# Minibinder design review: a restriction endonuclease

The target is a restriction endonuclease from a Chloroflexota bacterium, possibly one domain of it.

Target sequence: MMFRWGLNGSSGRALRAEAHHVMASVRELSWEGYSSLIADIFRRRGHAVFAGEGPDSDVIDMELSRDGAGRLLVNCQLRGMRQISTAPLEEMVMVAERNGADAVLLITDGDFSPEAHSFAAGHPLILVDGDALLELVLELTLGNESERRVGTRIARLFNRGAFN

Starting binder sequence: MSEEEIRAAFAETLARLERFAERGGSLADLRELLRDAKPFVETGDEPFGALFRVGMRIVRSGDPEEHYEIATDFLARIL

Every structure and binding effect described here is a computational prediction, not a measurement.

## 1. F48W+L79Y

Predicted binding is greatly reduced. In the starting binder, F48 in helix 3 rests against target R66 and A69, while the terminal L79 lies against target F42 and L105. The mutant cannot be placed reliably on the target. Both new side chains are larger, so crowding is plausible, but neither can be singled out.

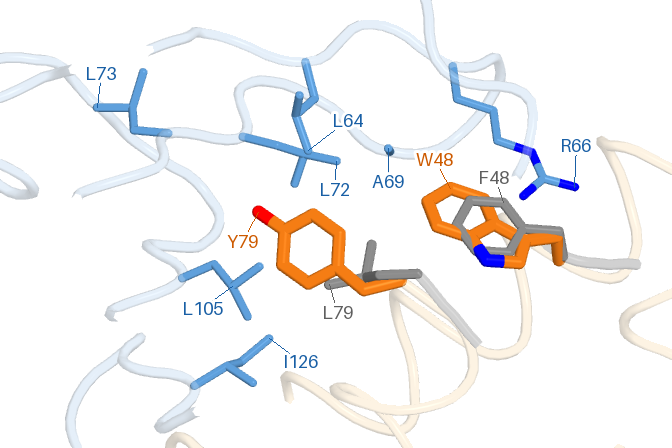
F48W+L79Y near target R66, A69, L105 and I126, with old side chains in gray, new ones in orange and target residues in blue. Only one of the repeated predictions is pictured each time, with dashes for its possible hydrogen bonds; the discussion ignores those that don't recur across predictions.

## 2. F48E+F52W

This mutant comes out far behind in the prediction. Binder F52, a helical turn from F48, normally covers the hydrophobic target residues A69, L72 and I126. Exchanging one ring for a charge while enlarging the other may spoil their shared packing, although there is no dependable modelled complex to confirm this.

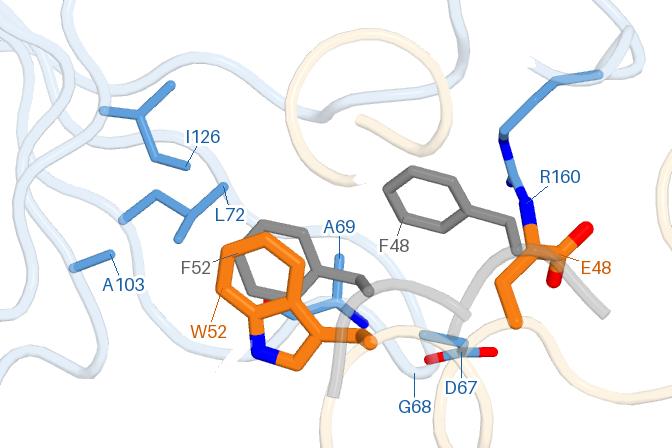
F48E+F52W with target A69, L72, A103 and I126.

## 3. R23E+K38E

Predicted binding is essentially unchanged, and the parent sequence stays. Neither position, in binder helices 1 and 2, holds a steady target contact before or after its charge is reversed. The binder shifts, gaining a hydrogen bond from E65 to the target S118 backbone and losing the salt bridge from R77 to target E135. These changes may offset each other.

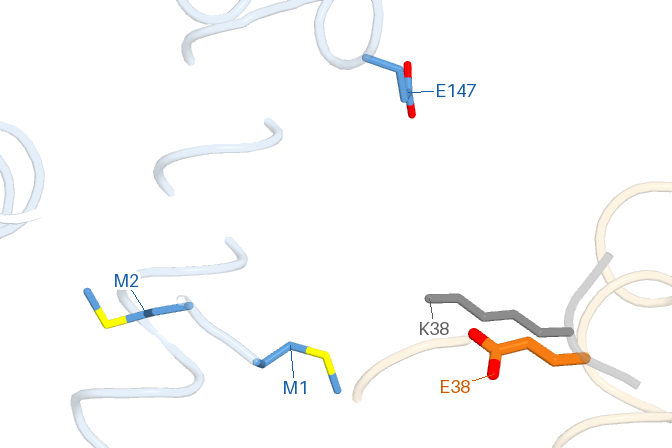
K38E with target M1, M2 and E147.

## 4. F48Q+R53I

The pair is predicted to be very harmful, and no reliable binding arrangement emerges. Glutamine replaces the binder's F48 ring with a flexible polar group, and isoleucine cannot supply the hydrogen bond that binder R53 makes to the target G68 backbone. Either loss could account for the result.

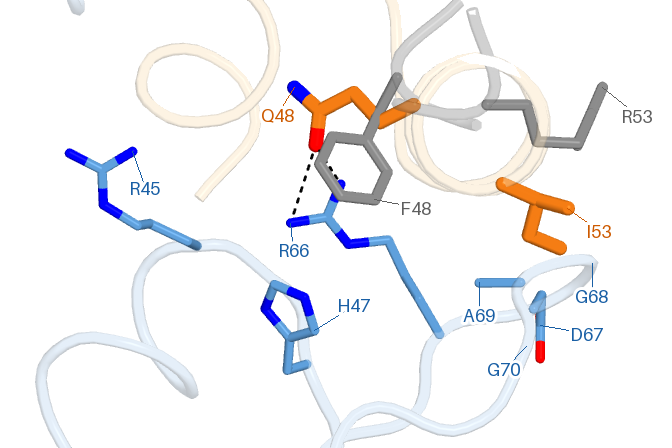
F48Q+R53I near target R66, G68 and A69.

## 5. E3R+G44I+F48Y+F52L

Predicted binding is weaker. Binder Y48 keeps the contacts with target R66 and A69 and adds H47, while binder L52 meets target L72 and D102 but no longer A69 or I126. Binder R3 and I44 make no lasting contact.

The binder also moves, losing the R53 hydrogen bond and the links from R77 to target R45 and E135. Thinner packing at position 52 may contribute, but is not isolated.

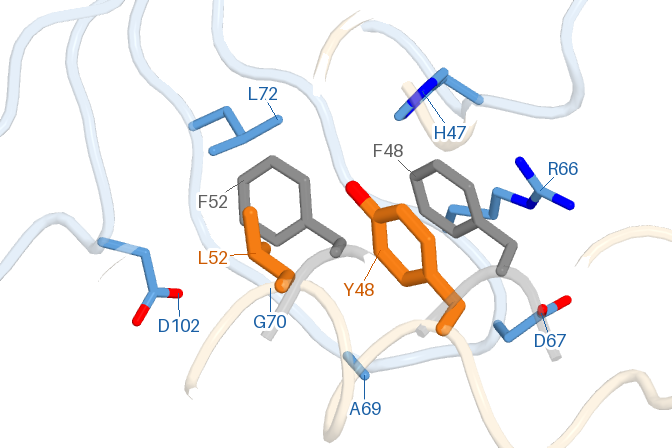
F48Y+F52L with target H47, R66, A69, L72 and D102.

## 6. R7F+R60V

The mutant falls behind in the prediction. Binder position 7 has no steady contact in either form, and V60 lies against target P124 just as R60 does. The contacts do not explain the loss.

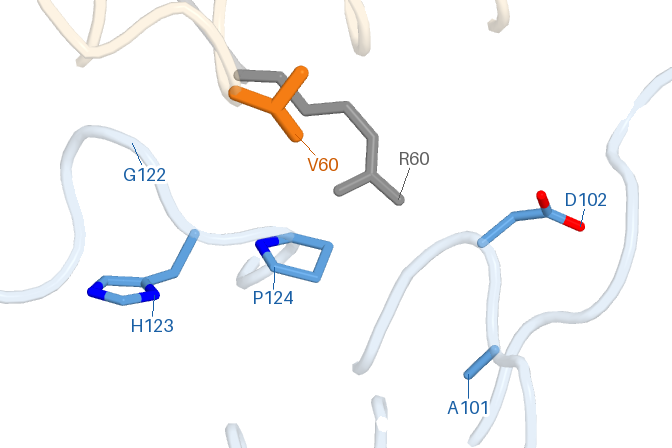
R60V near target D102, H123 and P124.

## 7. T43L+T72N

Predicted binding is improved, and this mutant becomes the parent sequence. Both original threonines only graze the target. L43, in binder helix 2, now makes hydrophobic contact with target I154 and F158. N72, in binder helix 4, sits against target L127 and hydrogen-bonds to its backbone.

An asparagine amide reaches farther than a threonine hydroxyl and suits the exposed backbone of a strand. This mutant alone cannot divide the credit between the substitutions.

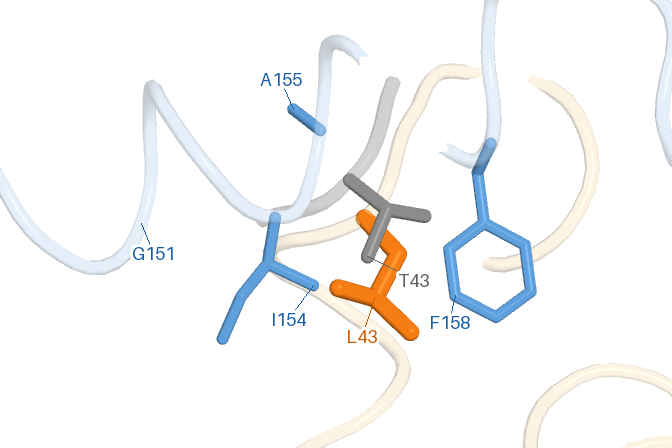
T43L with target I154, A155 and F158.

## 8. R7E+L43T+G49A+N72T

Against the new parent sequence, predicted binding is reduced. Restoring both threonines removes the packing on target I154 and F158 and the hydrogen bond to target L127. Binder E7 also loses a bond that R7 makes to the target A162 backbone in this parent sequence. New contacts from binder A49 to target G68 and from binder Y68 to the target L125 backbone apparently do not compensate.

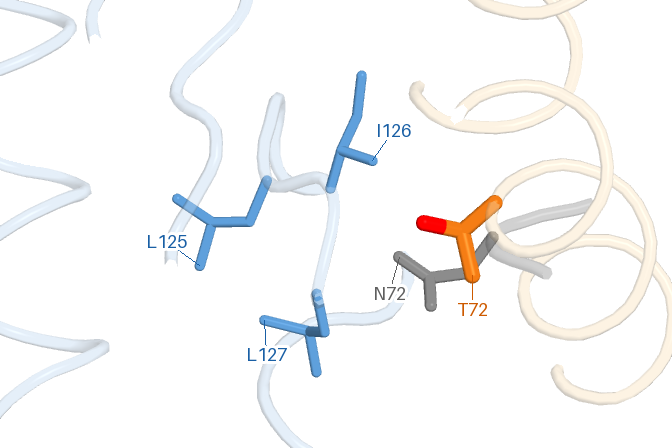
N72T beside target L125, I126 and L127.

## 9. L43V

This substitution is predicted to be harmless, and is not carried forward. The shorter valine loses the leucine's contacts with target I154 and F158 at no evident cost. That suggests this packing is dispensable and that T72N supplies most of the gain in mutant 7.

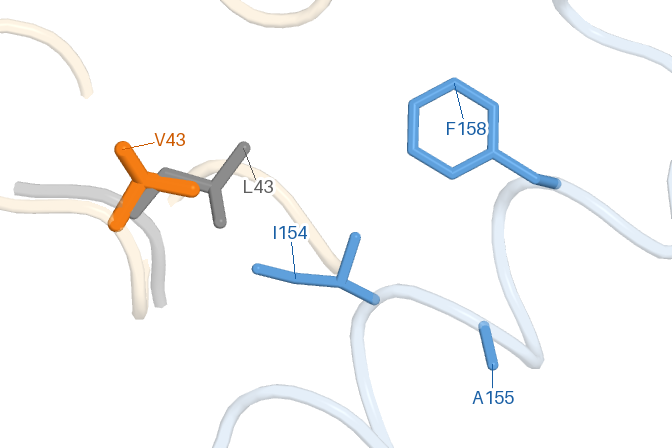
L43V with target I154, A155 and F158.

## 10. G49Y+I78L

Predicted binding is much weaker. Binder G49 lies lightly against the target loop D67 to A69, and tyrosine puts a large ring against G68 and A69 of that loop. Binder position 78 only brushes target R45 either way.

Although binder Y68 and L79 gain contacts, R53 loses its bond to target G68 and R60 leaves target P124. The ring may be wedging helix 3 out of place, though I78L is not tested separately.

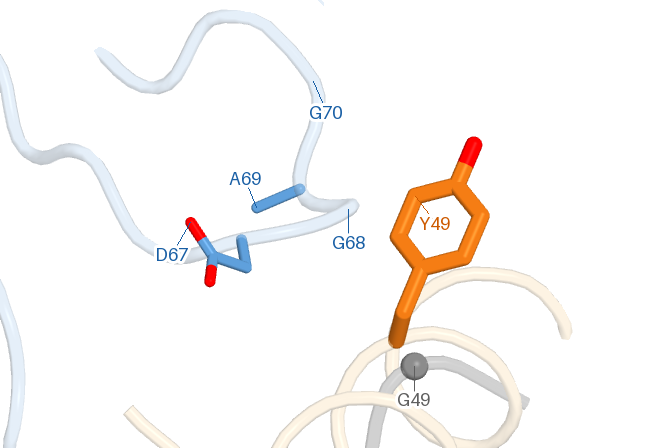
G49Y beside target D67, G68, A69 and G70.

## 11. E69R

The mutant comes out ahead in the prediction and becomes the parent sequence. E69, in binder helix 4, hardly reaches target H117, whereas R69 lies against it and forms a hydrogen bond. Neighboring binder Y68 also gains contact with that histidine, while R60 loses its packing on target P124. Arginine's length and flat, hydrogen-donating end probably suit the histidine ring, and here the gain belongs to a single substitution.

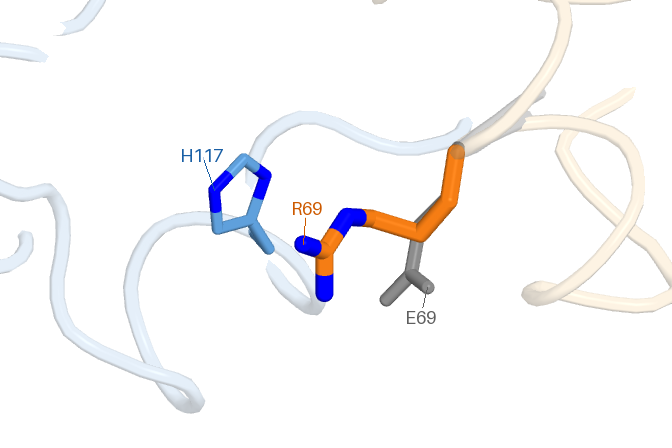
E69R with target H117.

## 12. L43N+A76V

There is no appreciable change in predicted binding, so the parent sequence is kept. Binder N43 gives up target I154 and F158. V76 settles onto target V128, which alanine only skims, and its backbone hydrogen-bonds to target R45. The binder shifts, and Y68 parts from target H117. Gains and losses may cancel, or both substitutions may matter little.

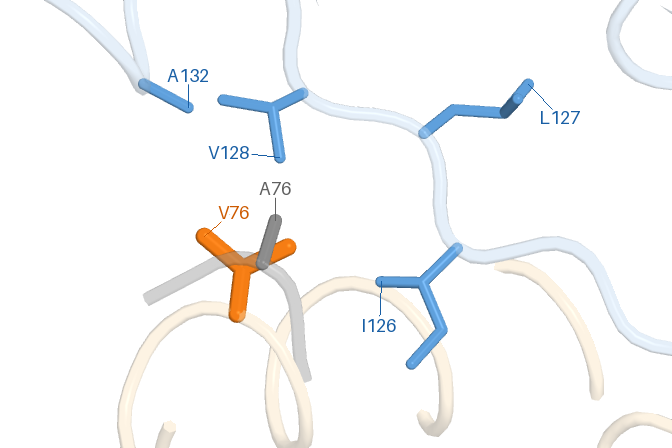
A76V near target I126, L127, V128 and A132.

## 13. E42L+D45Q+F48V+R77S

Together these are predicted to be harmful. D45Q removes the binder's salt bridge to target R66, and R77S removes the one to target E135, although the backbone bond to target R45 survives. Binder V48 still touches target R66 but loses H47 and A69, and binder L42 has no stable contact. Lost charge pairing and lost aromatic packing are both plausible causes.

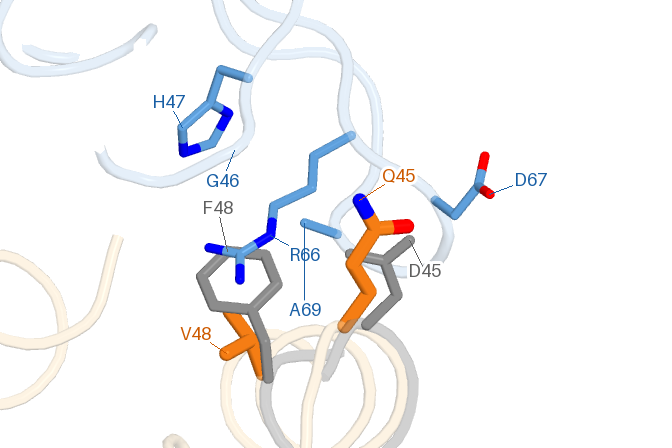
D45Q+F48V with target H47, R66, D67 and A69.

## 14. K38E+F48Y+D63P+A76V

Predicted binding is stronger, and all four substitutions enter the parent sequence. P63, in the binder loop before helix 4, makes a new contact with target A121, and V76 again engages target V128 and R45. Binder Y48 keeps a ring against target R66 and A69, while E38 has no steady partner. Binder Y68 gains packing on target L127 and a bond to the target L125 backbone.

Proline may help by stiffening the loop. The other three substitutions have each appeared in mutants without a predicted gain, which makes D63P a candidate, but their partners differed.

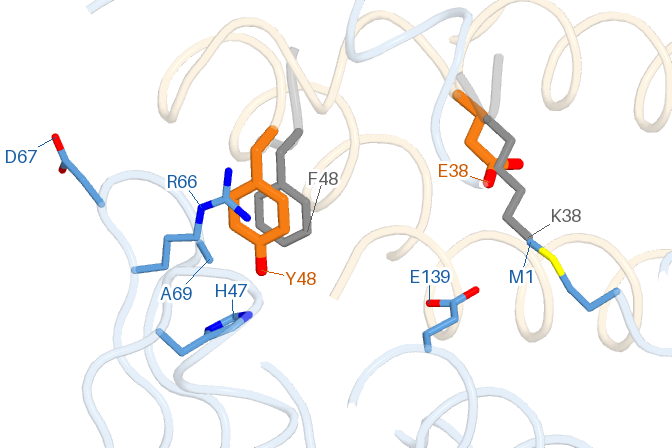
F48Y+K38E with target M1, H47, R66, A69 and E139.

## 15. L43A+P47F+Y48A+N72T

This combination reduces predicted binding. Binder A48 retains only a glancing contact with target R66. Binder T72 still meets target I126 but loses both the packing and the hydrogen bond at L127, and binder V76 leaves target V128. Binder A43 and F47 make no steady contact. The losses at positions 48 and 72 are the likeliest causes, even though binder Y68 picks up a bond to the target L127 backbone.

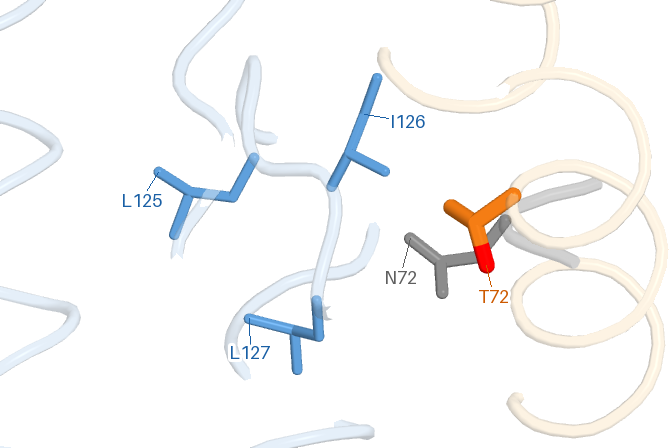
N72T with target L125, I126 and L127.

## 16. E42H+F52Y+N72V+L75M

The prediction puts this mutant behind the parent sequence. Binder V72 touches target I126 but has no polar side chain to bond with the L127 backbone. Binder Y52 adds target L72, M75 keeps the leucine's contact with target I126, and H42 has no regular partner. The salt bridge from binder D45 to target R66 also disappears. The result fits a role for N72 without isolating it.

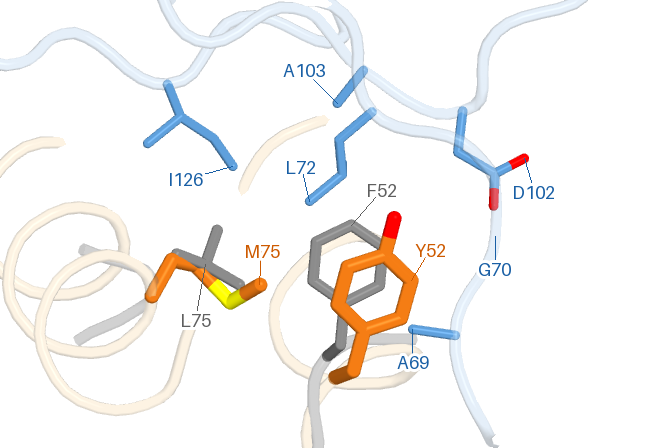
F52Y+L75M near target A69, L72, A103 and I126.

## The resulting design and what the target favors

The best design is mutant 14, which carries K38E+T43L+F48Y+D63P+E69R+T72N+A76V. Its predicted binding is much stronger than that of the starting binder, and its interface is modelled with confidence.

Final binder sequence: MSEEEIRAAFAETLARLERFAERGGSLADLRELLRDAEPFVELGDEPYGALFRVGMRIVRSGPPEEHYRIANDFLVRIL

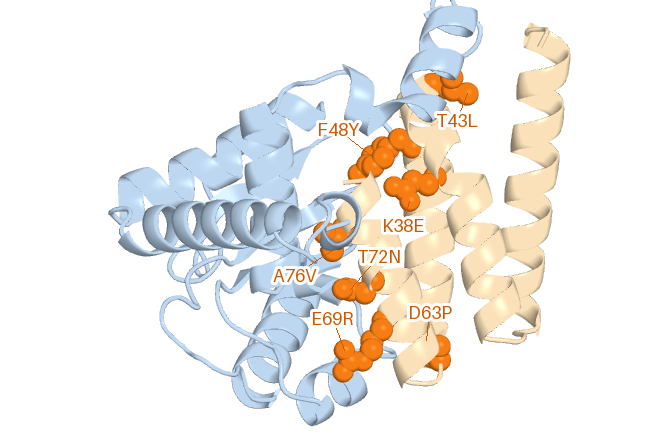
The final complex, with the target in pale blue, the binder in pale orange and side chains that differ from the start as orange spheres.

The predictions favor an interface carried by binder helices 3 and 4 around the target strand L125 to V128. On helix 4, they favor arginine at 69 for target H117, the only gain isolated by a single substitution, and asparagine at 72 for the target L127 backbone. Every mutant that replaces N72 falls behind, though always with other substitutions present. Binder Y68, L75, V76 and L79 provide aromatic and aliphatic packing along the strand, and P63 meets target A121.

On helix 3, the predictions favor an acid at 45 for target R66, phenylalanine or tyrosine at 48, phenylalanine at 52, glycine at 49, and arginine at 53 for the target G68 backbone. These preferences are inferred from combined substitutions. Binder M56 covers target A103, P124 and I126 but is never varied.

The changes to avoid, on this evidence, are bulk at binder position 49, nonaromatic residues at 48 and loss of the amide at 72. Tryptophan at 48 or 52 also warrants caution, since each appears only in a mutant with no reliable modelled complex. Packing from binder position 43 and the charges at 23 and 38 appear to matter little to predicted binding.